# An antibody interface with a sulfur carrier protein

The target was the molybdopterin synthase sulfur carrier subunit from Pseudomonadota, a small protein that delivers sulfur during molybdenum cofactor synthesis. The binding site combined an alanine-rich helical surface with neighboring loops bearing charged side chains.

Target sequence: MIRILYFASLRERLGSDGETVSDAPGSVAALRAALAARGGDWQQAFAGDQRVLVAVNQEMADDASLLKDGDEVGFFPPVTGG

Starting antibody Fv, heavy (VH) and light (VL) domains: VH: EVQLQESGPSLVKPSQTLSLTCSVTGDSITSDSWSWIRKFPGNKLEYMGYISVNGKTYYHPSLKSRISITRDTSKNQYYLQLNSVTTEDTATYYCASNDGAVWGAGTTVTVSS VL: DIVLTQSPATLSVTPGDSVSLSCRASQSVGLVLHWYQQKSHESPRLLIKYATQSMSGIPSRFSGSGSGTDFTLSINSVETEDFGMYFCQQLDGLPYTFGGGTKLEIK

Backbone model:
Amino acid sequence: MIRILYFASLRERLGSDGETVSDAPGSVAALRAALAARGGDWQQAFAGDQRVLVAVNQEMADDASLLKDGDEVGFFPPVTGG
Amino acid sequence: EVQLQESGPSLVKPSQTLSLTCSVTGDSITSDSWSWIRKFPGNKLEYMGYISVNGKTYYHPSLKSRISITRDTSKNQYYLQLNSVTTEDTATYYCASNDGAVWGAGTTVTVSS
Amino acid sequence: DIVLTQSPATLSVTPGDSVSLSCRASQSVGLVLHWYQQKSHESPRLLIKYATQSMSGIPSRFSGSGSGTDFTLSINSVETEDFGMYFCQQLDGLPYTFGGGTKLEIK
């Protein structure tokens, strides 16, 4: 089971601040692919033009990062100016 | 729009170090993960490694003893070093965003005496 | 390493034909498979992300399908600008790997 958090404009675009996924994908890449497969706003966010950054357990991560039960995954857009 | 451009020598002698630069425009190199990929004669593509958003690296196991990927955030550039090259390292070298969305034009490097 | 086997190695067609290019993975990669086009003297161009997700600006005649170990790139009504090399790439497991490619050529 994985806890997902959506931040900043991503929260507004998806209409959600987070969710729990019962079957953990093996990696961040697999998670992104699964989210994009939902279509609509999810496809546009996770397979679209704009970069979506990822953190795993509050540390910046990349798509190769492996996921395990109990992990918390945060998605957010790049920081755009200060 | 994001653009990538490779630069470096086109000819390197065996046993020397191959050094390439990727210049990135239209995005900050700290906003993505960036990779090096090479294409051998005969159309075989090999993923060499990447540097992540936080500066951590991954290297293909077959190259790990002789590859280095680094970056200079003030120049918005990242780099490939490949030590102790042989003729089998002759290839076209590409820099790319790690998701494959953006590629440089490629630079052909020949390793020959 | 996850091996991607592309077939056929060469596909000779007439413009207007519809074709399917195969990519088979040695183990499941879920949906984490991308398709690229590479024309002579050009860099690869990402066509399809995550097996099925067409990139912005890609003609609608290109579509991807499949999951797990078997993937297909379909081109409906091939146009002359479509001739070139096509590669699949898995990004499910490091090291990321590419297929050997399919050359799409004019008959």

Residues were numbered sequentially along each chain. Every structure was a prediction, and all binding outcomes were inferred from those structures rather than measured.

Initially, the light chain lay against the helices, around target A29, A30, R32, A33, Q43 and A47. The heavy chain faced the loops, where heavy D32 and D99 formed salt bridges with target R51, heavy Y50 hydrogen-bonded to target D62, and heavy N54 bonded to the backbone of target M60. Each step mutated the template, meaning the best design so far, and was compared with it.

## CDR-L2 and the heavy-chain loops

Step 1 was light Y50Q, replacing a CDR-L2 tyrosine that rested on target R32, A33 and A47. The variant ranked far worse, and no reliable pose emerged. Alanines leave a surface shallow and nonpolar, and a flexible amide probably covered it less well than a broad ring.

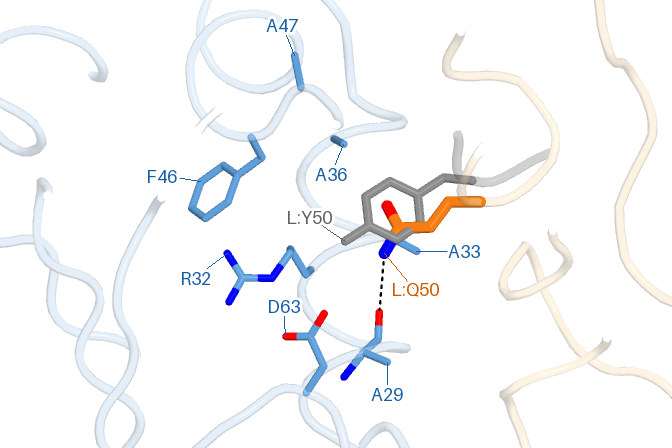
Light Y50Q near target R32, A33 and A47, with the old side chain in gray, the new one in orange and target residues in blue. These views use one predicted model apiece and draw its polar contacts as dashes; the description keeps to bonds found in a majority of the models.

In step 2, heavy S52V changed a CDR-H2 serine that only grazed target D62. Predicted affinity decreased sharply. The complex could not be modelled with confidence, but valine may have crowded the carboxylate while offering it no hydrogen bond.

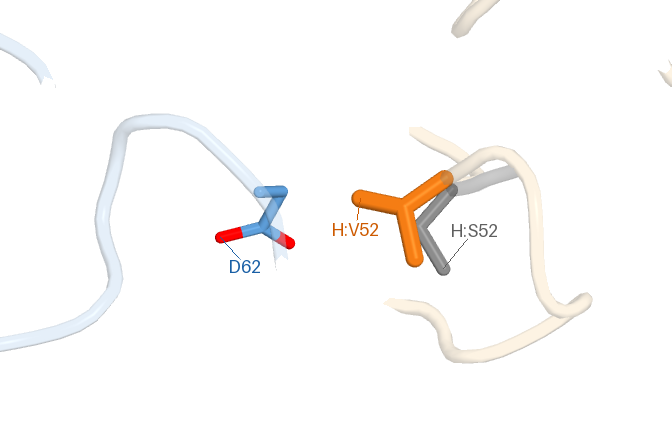
Heavy S52V beside target D62, with the variant overlaid on the earlier design's pose.

Step 3, heavy S31D, altered a CDR-H1 serine in faint contact with target R51, L53 and P78. The mutation was predicted to be highly damaging, and the binder's placement became uncertain. Despite the nearby arginine, a carboxylate was perhaps poorly suited to the nonpolar leucine and proline.

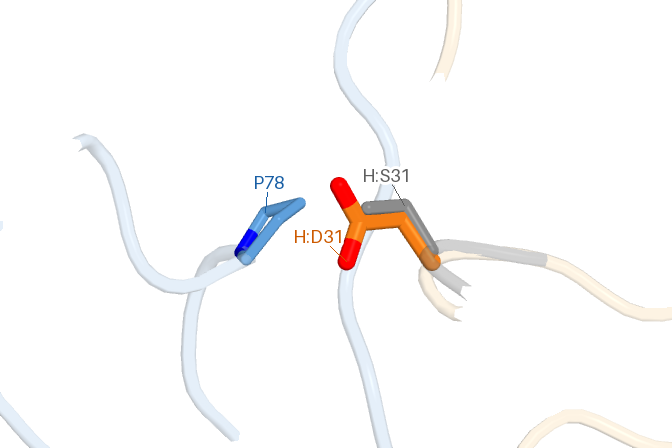
Heavy S31D near target P78, superimposed on the earlier design's pose.

Heavy D32S, in step 4, removed a CDR-H1 aspartate that lay against target R51 and formed a salt bridge with it. Predicted binding was essentially unchanged. Serine kept the packing and hydrogen-bonded to R51, while heavy D27 took up a salt bridge with that arginine. Heavy V53 also met target M60, and light K49 no longer sat close to the like charge of R51. These adjustments apparently compensated, and the starting design remained the template.

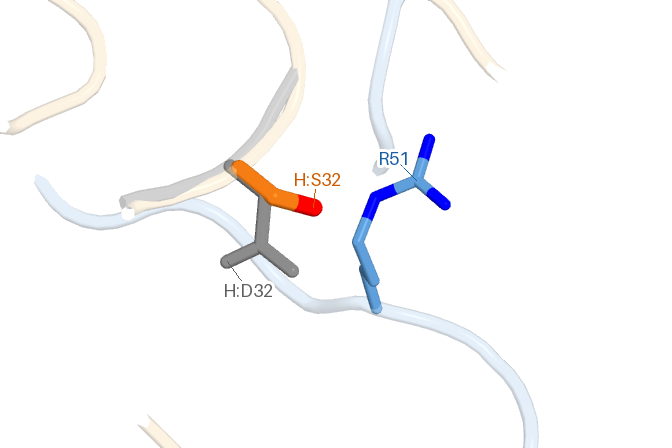
Heavy D32S next to target R51.

## CDR-L2 against the helices

Step 5 introduced light Q53W, where glutamine had hydrogen-bonded to target Q43 and packed against Q43 and A47. This design ranked worse. Tryptophan touched the same residues but made no hydrogen bond, and light V32 lost contact with target A30. Added bulk seemingly did not repay the lost polar interaction.

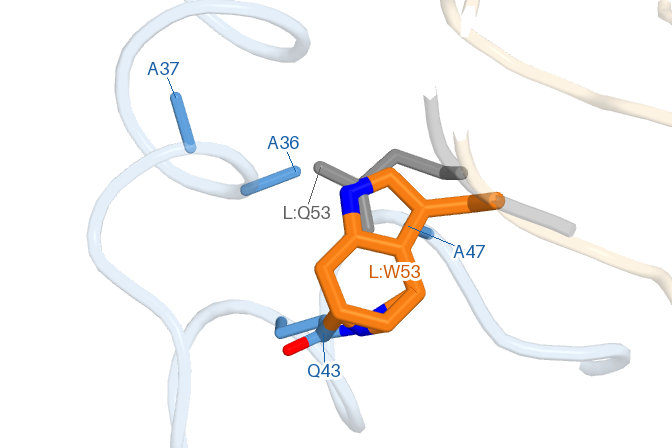
Light Q53W among target A36, A37, Q43 and A47.

Light Y50I, in step 6, put a branched hydrocarbon in place of the ring covering target R32, A33 and A47. Predicted binding was much weaker, with no trustworthy pose. Hydrophobicity alone appeared insufficient here, perhaps because isoleucine lacked the ring's reach and flat face.

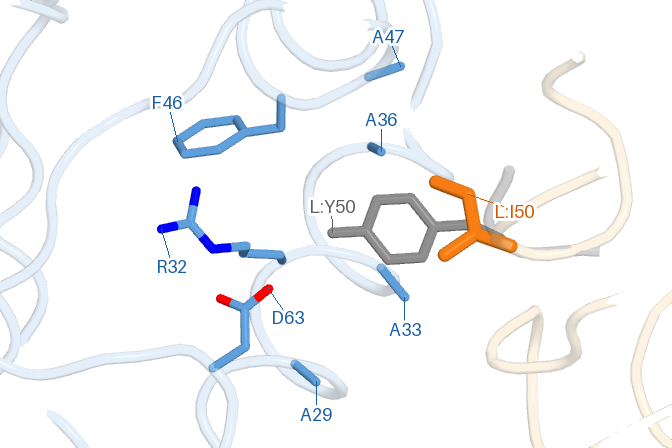
Light Y50I facing target R32, A33 and A47.

In step 7, light Y50S shortened the same side chain on target R32, A33 and A47 to a serine. Predicted affinity decreased steeply. Of those contacts, only A33 remained. The heavy chain shifted too: heavy S33 replaced heavy Y50 as the partner of target D62, and heavy D99 lost its salt bridge to target R51. The ring had probably helped to position the whole Fv.

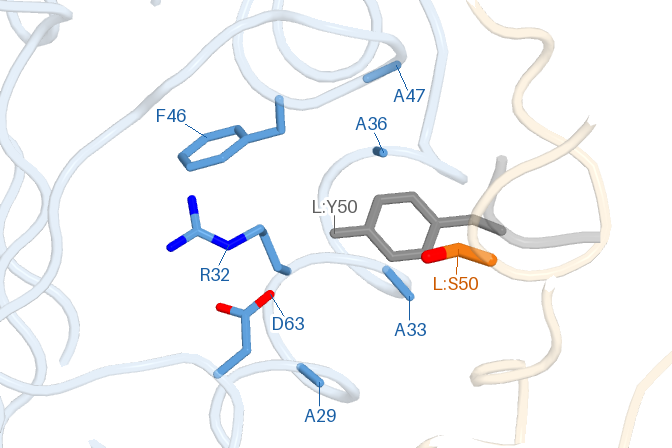
Light Y50S by target R32, A33 and A47.

## The heavy chain around target D62 and R51

Step 8 was heavy Y50M, at the CDR-H2 tyrosine that packed against target D62 and hydrogen-bonded to it. Predicted affinity increased, and this variant became the template. Methionine merely brushed target D62 and A64, but heavy S52 now bonded to D62 and heavy V53 met target M60. At target R51, heavy D27 gained a salt bridge as heavy D99 lost one, and the close approach of positively charged light K49 disappeared. The benefit probably came from this resettling, which a slimmer side chain may have allowed.

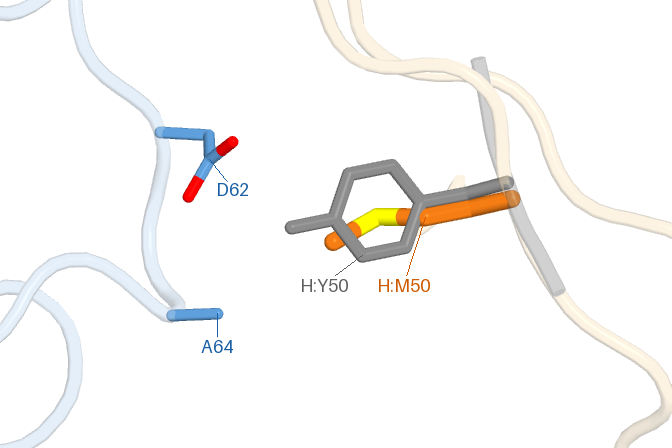
Heavy Y50M near target D62 and A64.

In the new template, the backbone of heavy S31 hydrogen-bonded to target R51, and step 9 tested heavy S31K. The mutation was predicted to be tolerated, with no clear gain, and was not kept. Lysine lost that bond and only skimmed target R51, L53 and P78. Its flexibility may have let it hold its charge away from these residues.

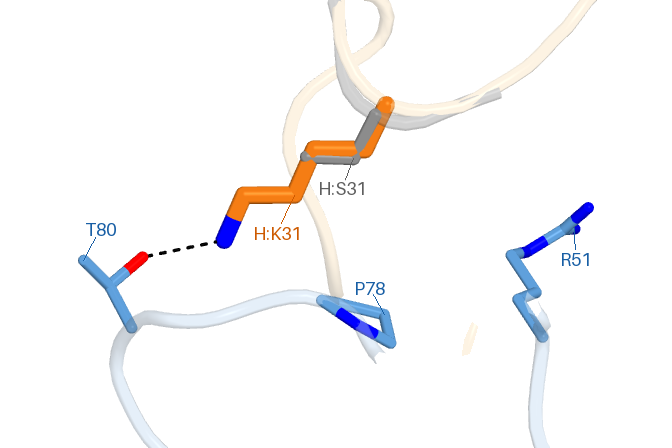
Heavy S31K near target R51, P78 and T80.

## CDR-L2 and CDR-L3

Step 10, light Y50K, exchanged the ring on target R32, A33 and A47 for a long, positively charged side chain. The design ranked far worse and yielded no dependable structure of the complex. Loss of the ring was the likely cause, possibly compounded by repulsion from R32.

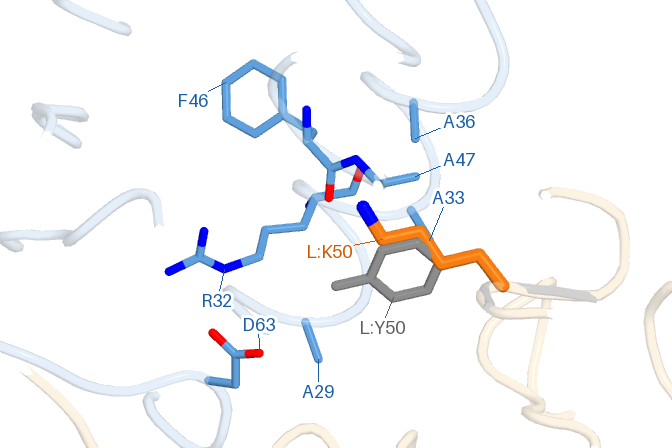
Light Y50K near target R32, A33 and A47, overlaid on the earlier design's pose.

In step 11, light D92I replaced a CDR-L3 aspartate that made only marginal contact with target S27 and A30. Predicted binding became much weaker, and the pose was unresolved. The sparse original contacts did not explain so large a loss.

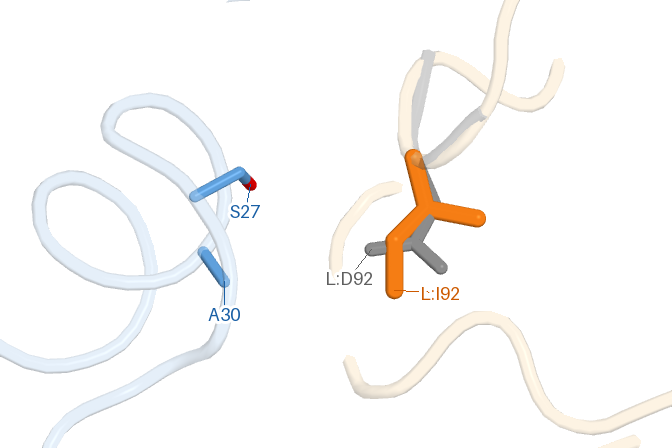
Light D92I beside target S27 and A30, superimposed on the earlier design's pose.

## CDR-H1 and the target's loops

Step 12 made heavy S31L, again at the serine whose backbone bonded to target R51. The mutation was predicted to be advantageous and joined heavy Y50M in the template. Leucine preserved the backbone bond and added packing against target P78. A nonpolar side chain plausibly suited the proline ring, which would also account for neither aspartate nor lysine having helped.

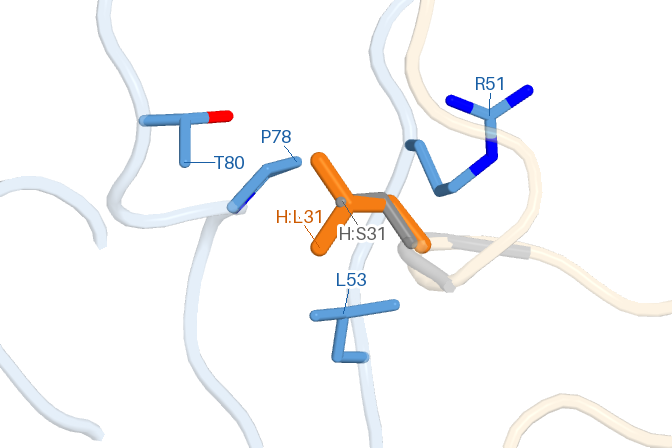
Heavy S31L among target R51, L53, P78 and T80.

Heavy S33F, in step 13, enlarged a serine that lightly touched target D62. Predicted affinity decreased greatly. Phenylalanine packed against target A61 and D62, but heavy S52 lost its bond and packing with D62, and heavy N54 lost its bond to the target M60 backbone. The ring seemed to have displaced polar contacts worth more than the packing it added.

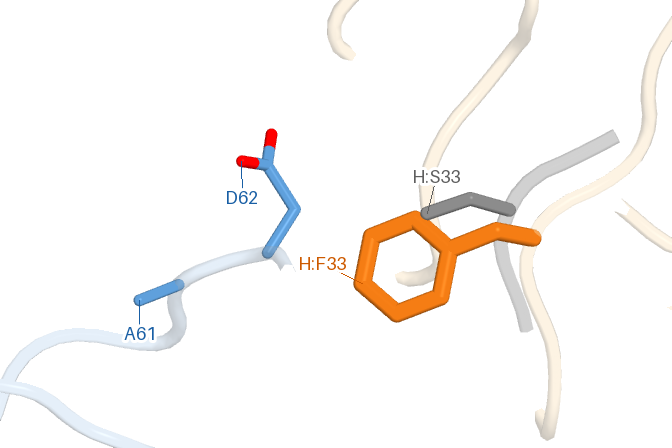
Heavy S33F against target A61 and D62.

## CDR-L2 and CDR-L1

Step 14 was light Y50L, at a tyrosine that now covered target A36 as well as R32, A33 and A47. The variant ranked far worse. Leucine reached only A33, and although light S56 gained a hydrogen bond to target D49, heavy Y58 lost the bond and packing it had with target D62 in the template. Like isoleucine, leucine probably spanned too little of the patch.

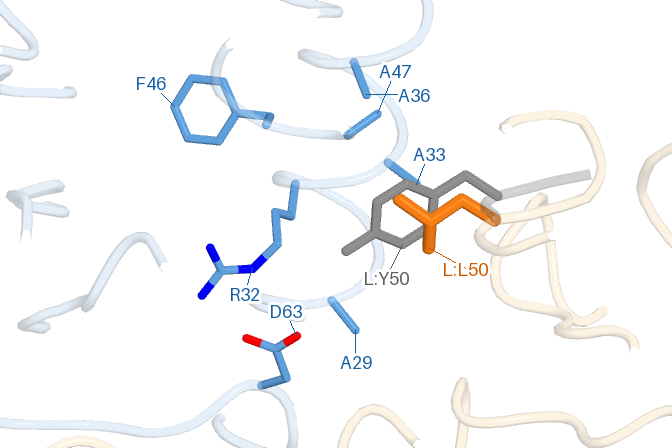
Light Y50L facing target R32, A33, A36 and A47.

Step 15, light Y50R, placed arginine where tyrosine had covered target R32, A33, A36 and A47. Predicted binding was weaker. Arginine packed against R32 and A33 and bonded to the target F46 backbone, but brought a positive charge close to R32. Other light-chain residues gained contacts with target G48 and D49, while heavy Y58 lost target D62 and light V32 lost target A30. The flat guanidinium may have partly imitated a ring, making this loss milder than the others at the position.

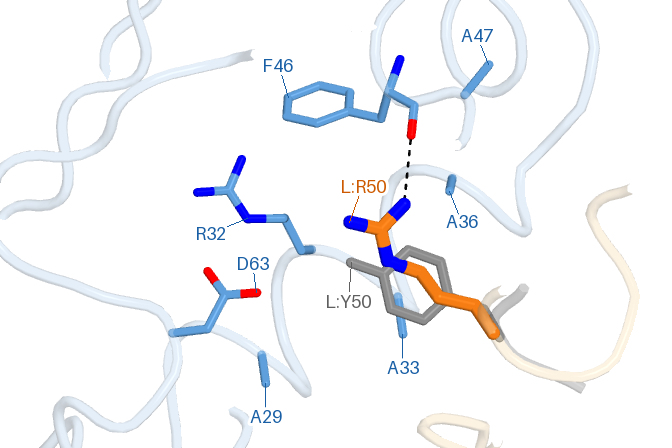
Light Y50R near target R32, A33 and F46.

In step 16, light S56N lengthened a CDR-L2 serine that scarcely reached target D49. The design ranked about level with the template, which was retained. Asparagine packed against D49 and hydrogen-bonded to it, but such a bond at the edge of an interface may do little more than replace one to water.

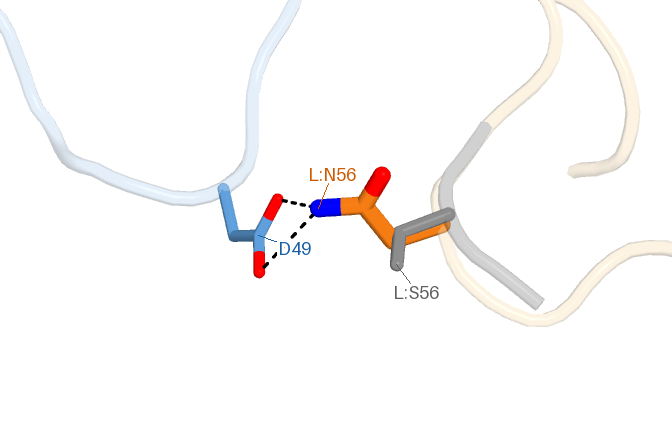
Light S56N beside target D49.

Light Q53H, in step 17, replaced the glutamine that bonded to target Q43 and lay against Q43 and A47. Predicted affinity held roughly steady, and the template stayed the same. Histidine kept these interactions and also touched target A36. Together with the tryptophan result, this suggested that the hydrogen bond mattered more than size.

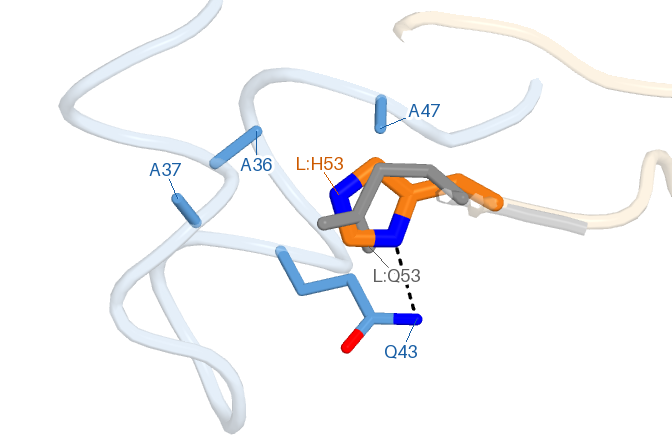
Light Q53H among target A36, Q43 and A47.

Step 18, light V32I, added one carbon to a CDR-L1 valine seated on target A29 and A30. The mutation was predicted to be damaging and was dropped. Isoleucine kept both contacts, but light L31 lost target A33 and light L94 lost target A64. The larger side chain probably propped its neighbors away from the surface.

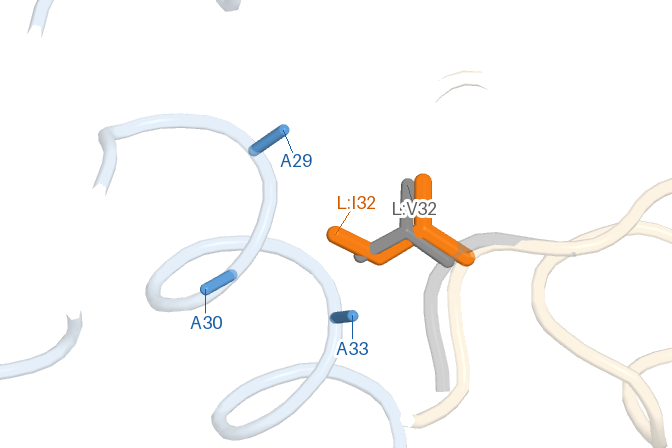
Light V32I near target A29, A30 and A33.

## The assembled interface

The best design was that of step 12, carrying heavy Y50M and heavy S31L. It ranked far better than the starting design, and its interface was predicted with confidence.

Its sequence: VH: EVQLQESGPSLVKPSQTLSLTCSVTGDSITLDSWSWIRKFPGNKLEYMGMISVNGKTYYHPSLKSRISITRDTSKNQYYLQLNSVTTEDTATYYCASNDGAVWGAGTTVTVSS VL: DIVLTQSPATLSVTPGDSVSLSCRASQSVGLVLHWYQQKSHESPRLLIKYATQSMSGIPSRFSGSGSGTDFTLSINSVETEDFGMYFCQQLDGLPYTFGGGTKLEIK

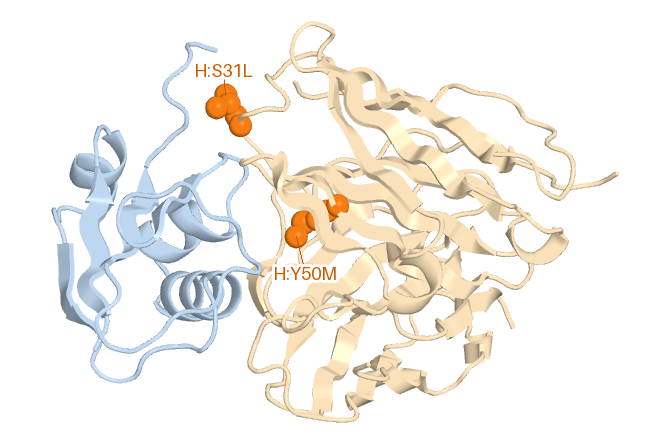
The whole final complex, with the target in pale blue, the binder in pale orange and side chains that differ from the start as orange spheres.

## What the target wanted from a binder

On the helical side, the predictions favored tyrosine at light 50, spread across target R32, A33, A36 and A47. Every replacement ranked worse, although no other aromatic residue was tried. They also favored a hydrogen-bond partner for target Q43 at light 53, either glutamine or histidine, and the compact valine at light 32. Nonpolar light L31 and L94 completed the packing on target A33 and A64.

On the loop side, the predictions favored leucine at heavy 31 against target P78, and methionine over tyrosine at heavy 50. Target R51 paired with heavy D27 and D32, though serine was tolerated at heavy 32. Target D62 took hydrogen bonds from heavy S52 and Y58, while heavy V53 and N54 held target M60.

The predictions argued against bulkier nonpolar replacements for heavy S33 and S52, an aspartate at heavy 31, tryptophan at light 53 and isoleucine in place of light V32 or D92. Overall, they favored new contacts only when the surrounding packing and hydrogen bonds were largely preserved or replaced.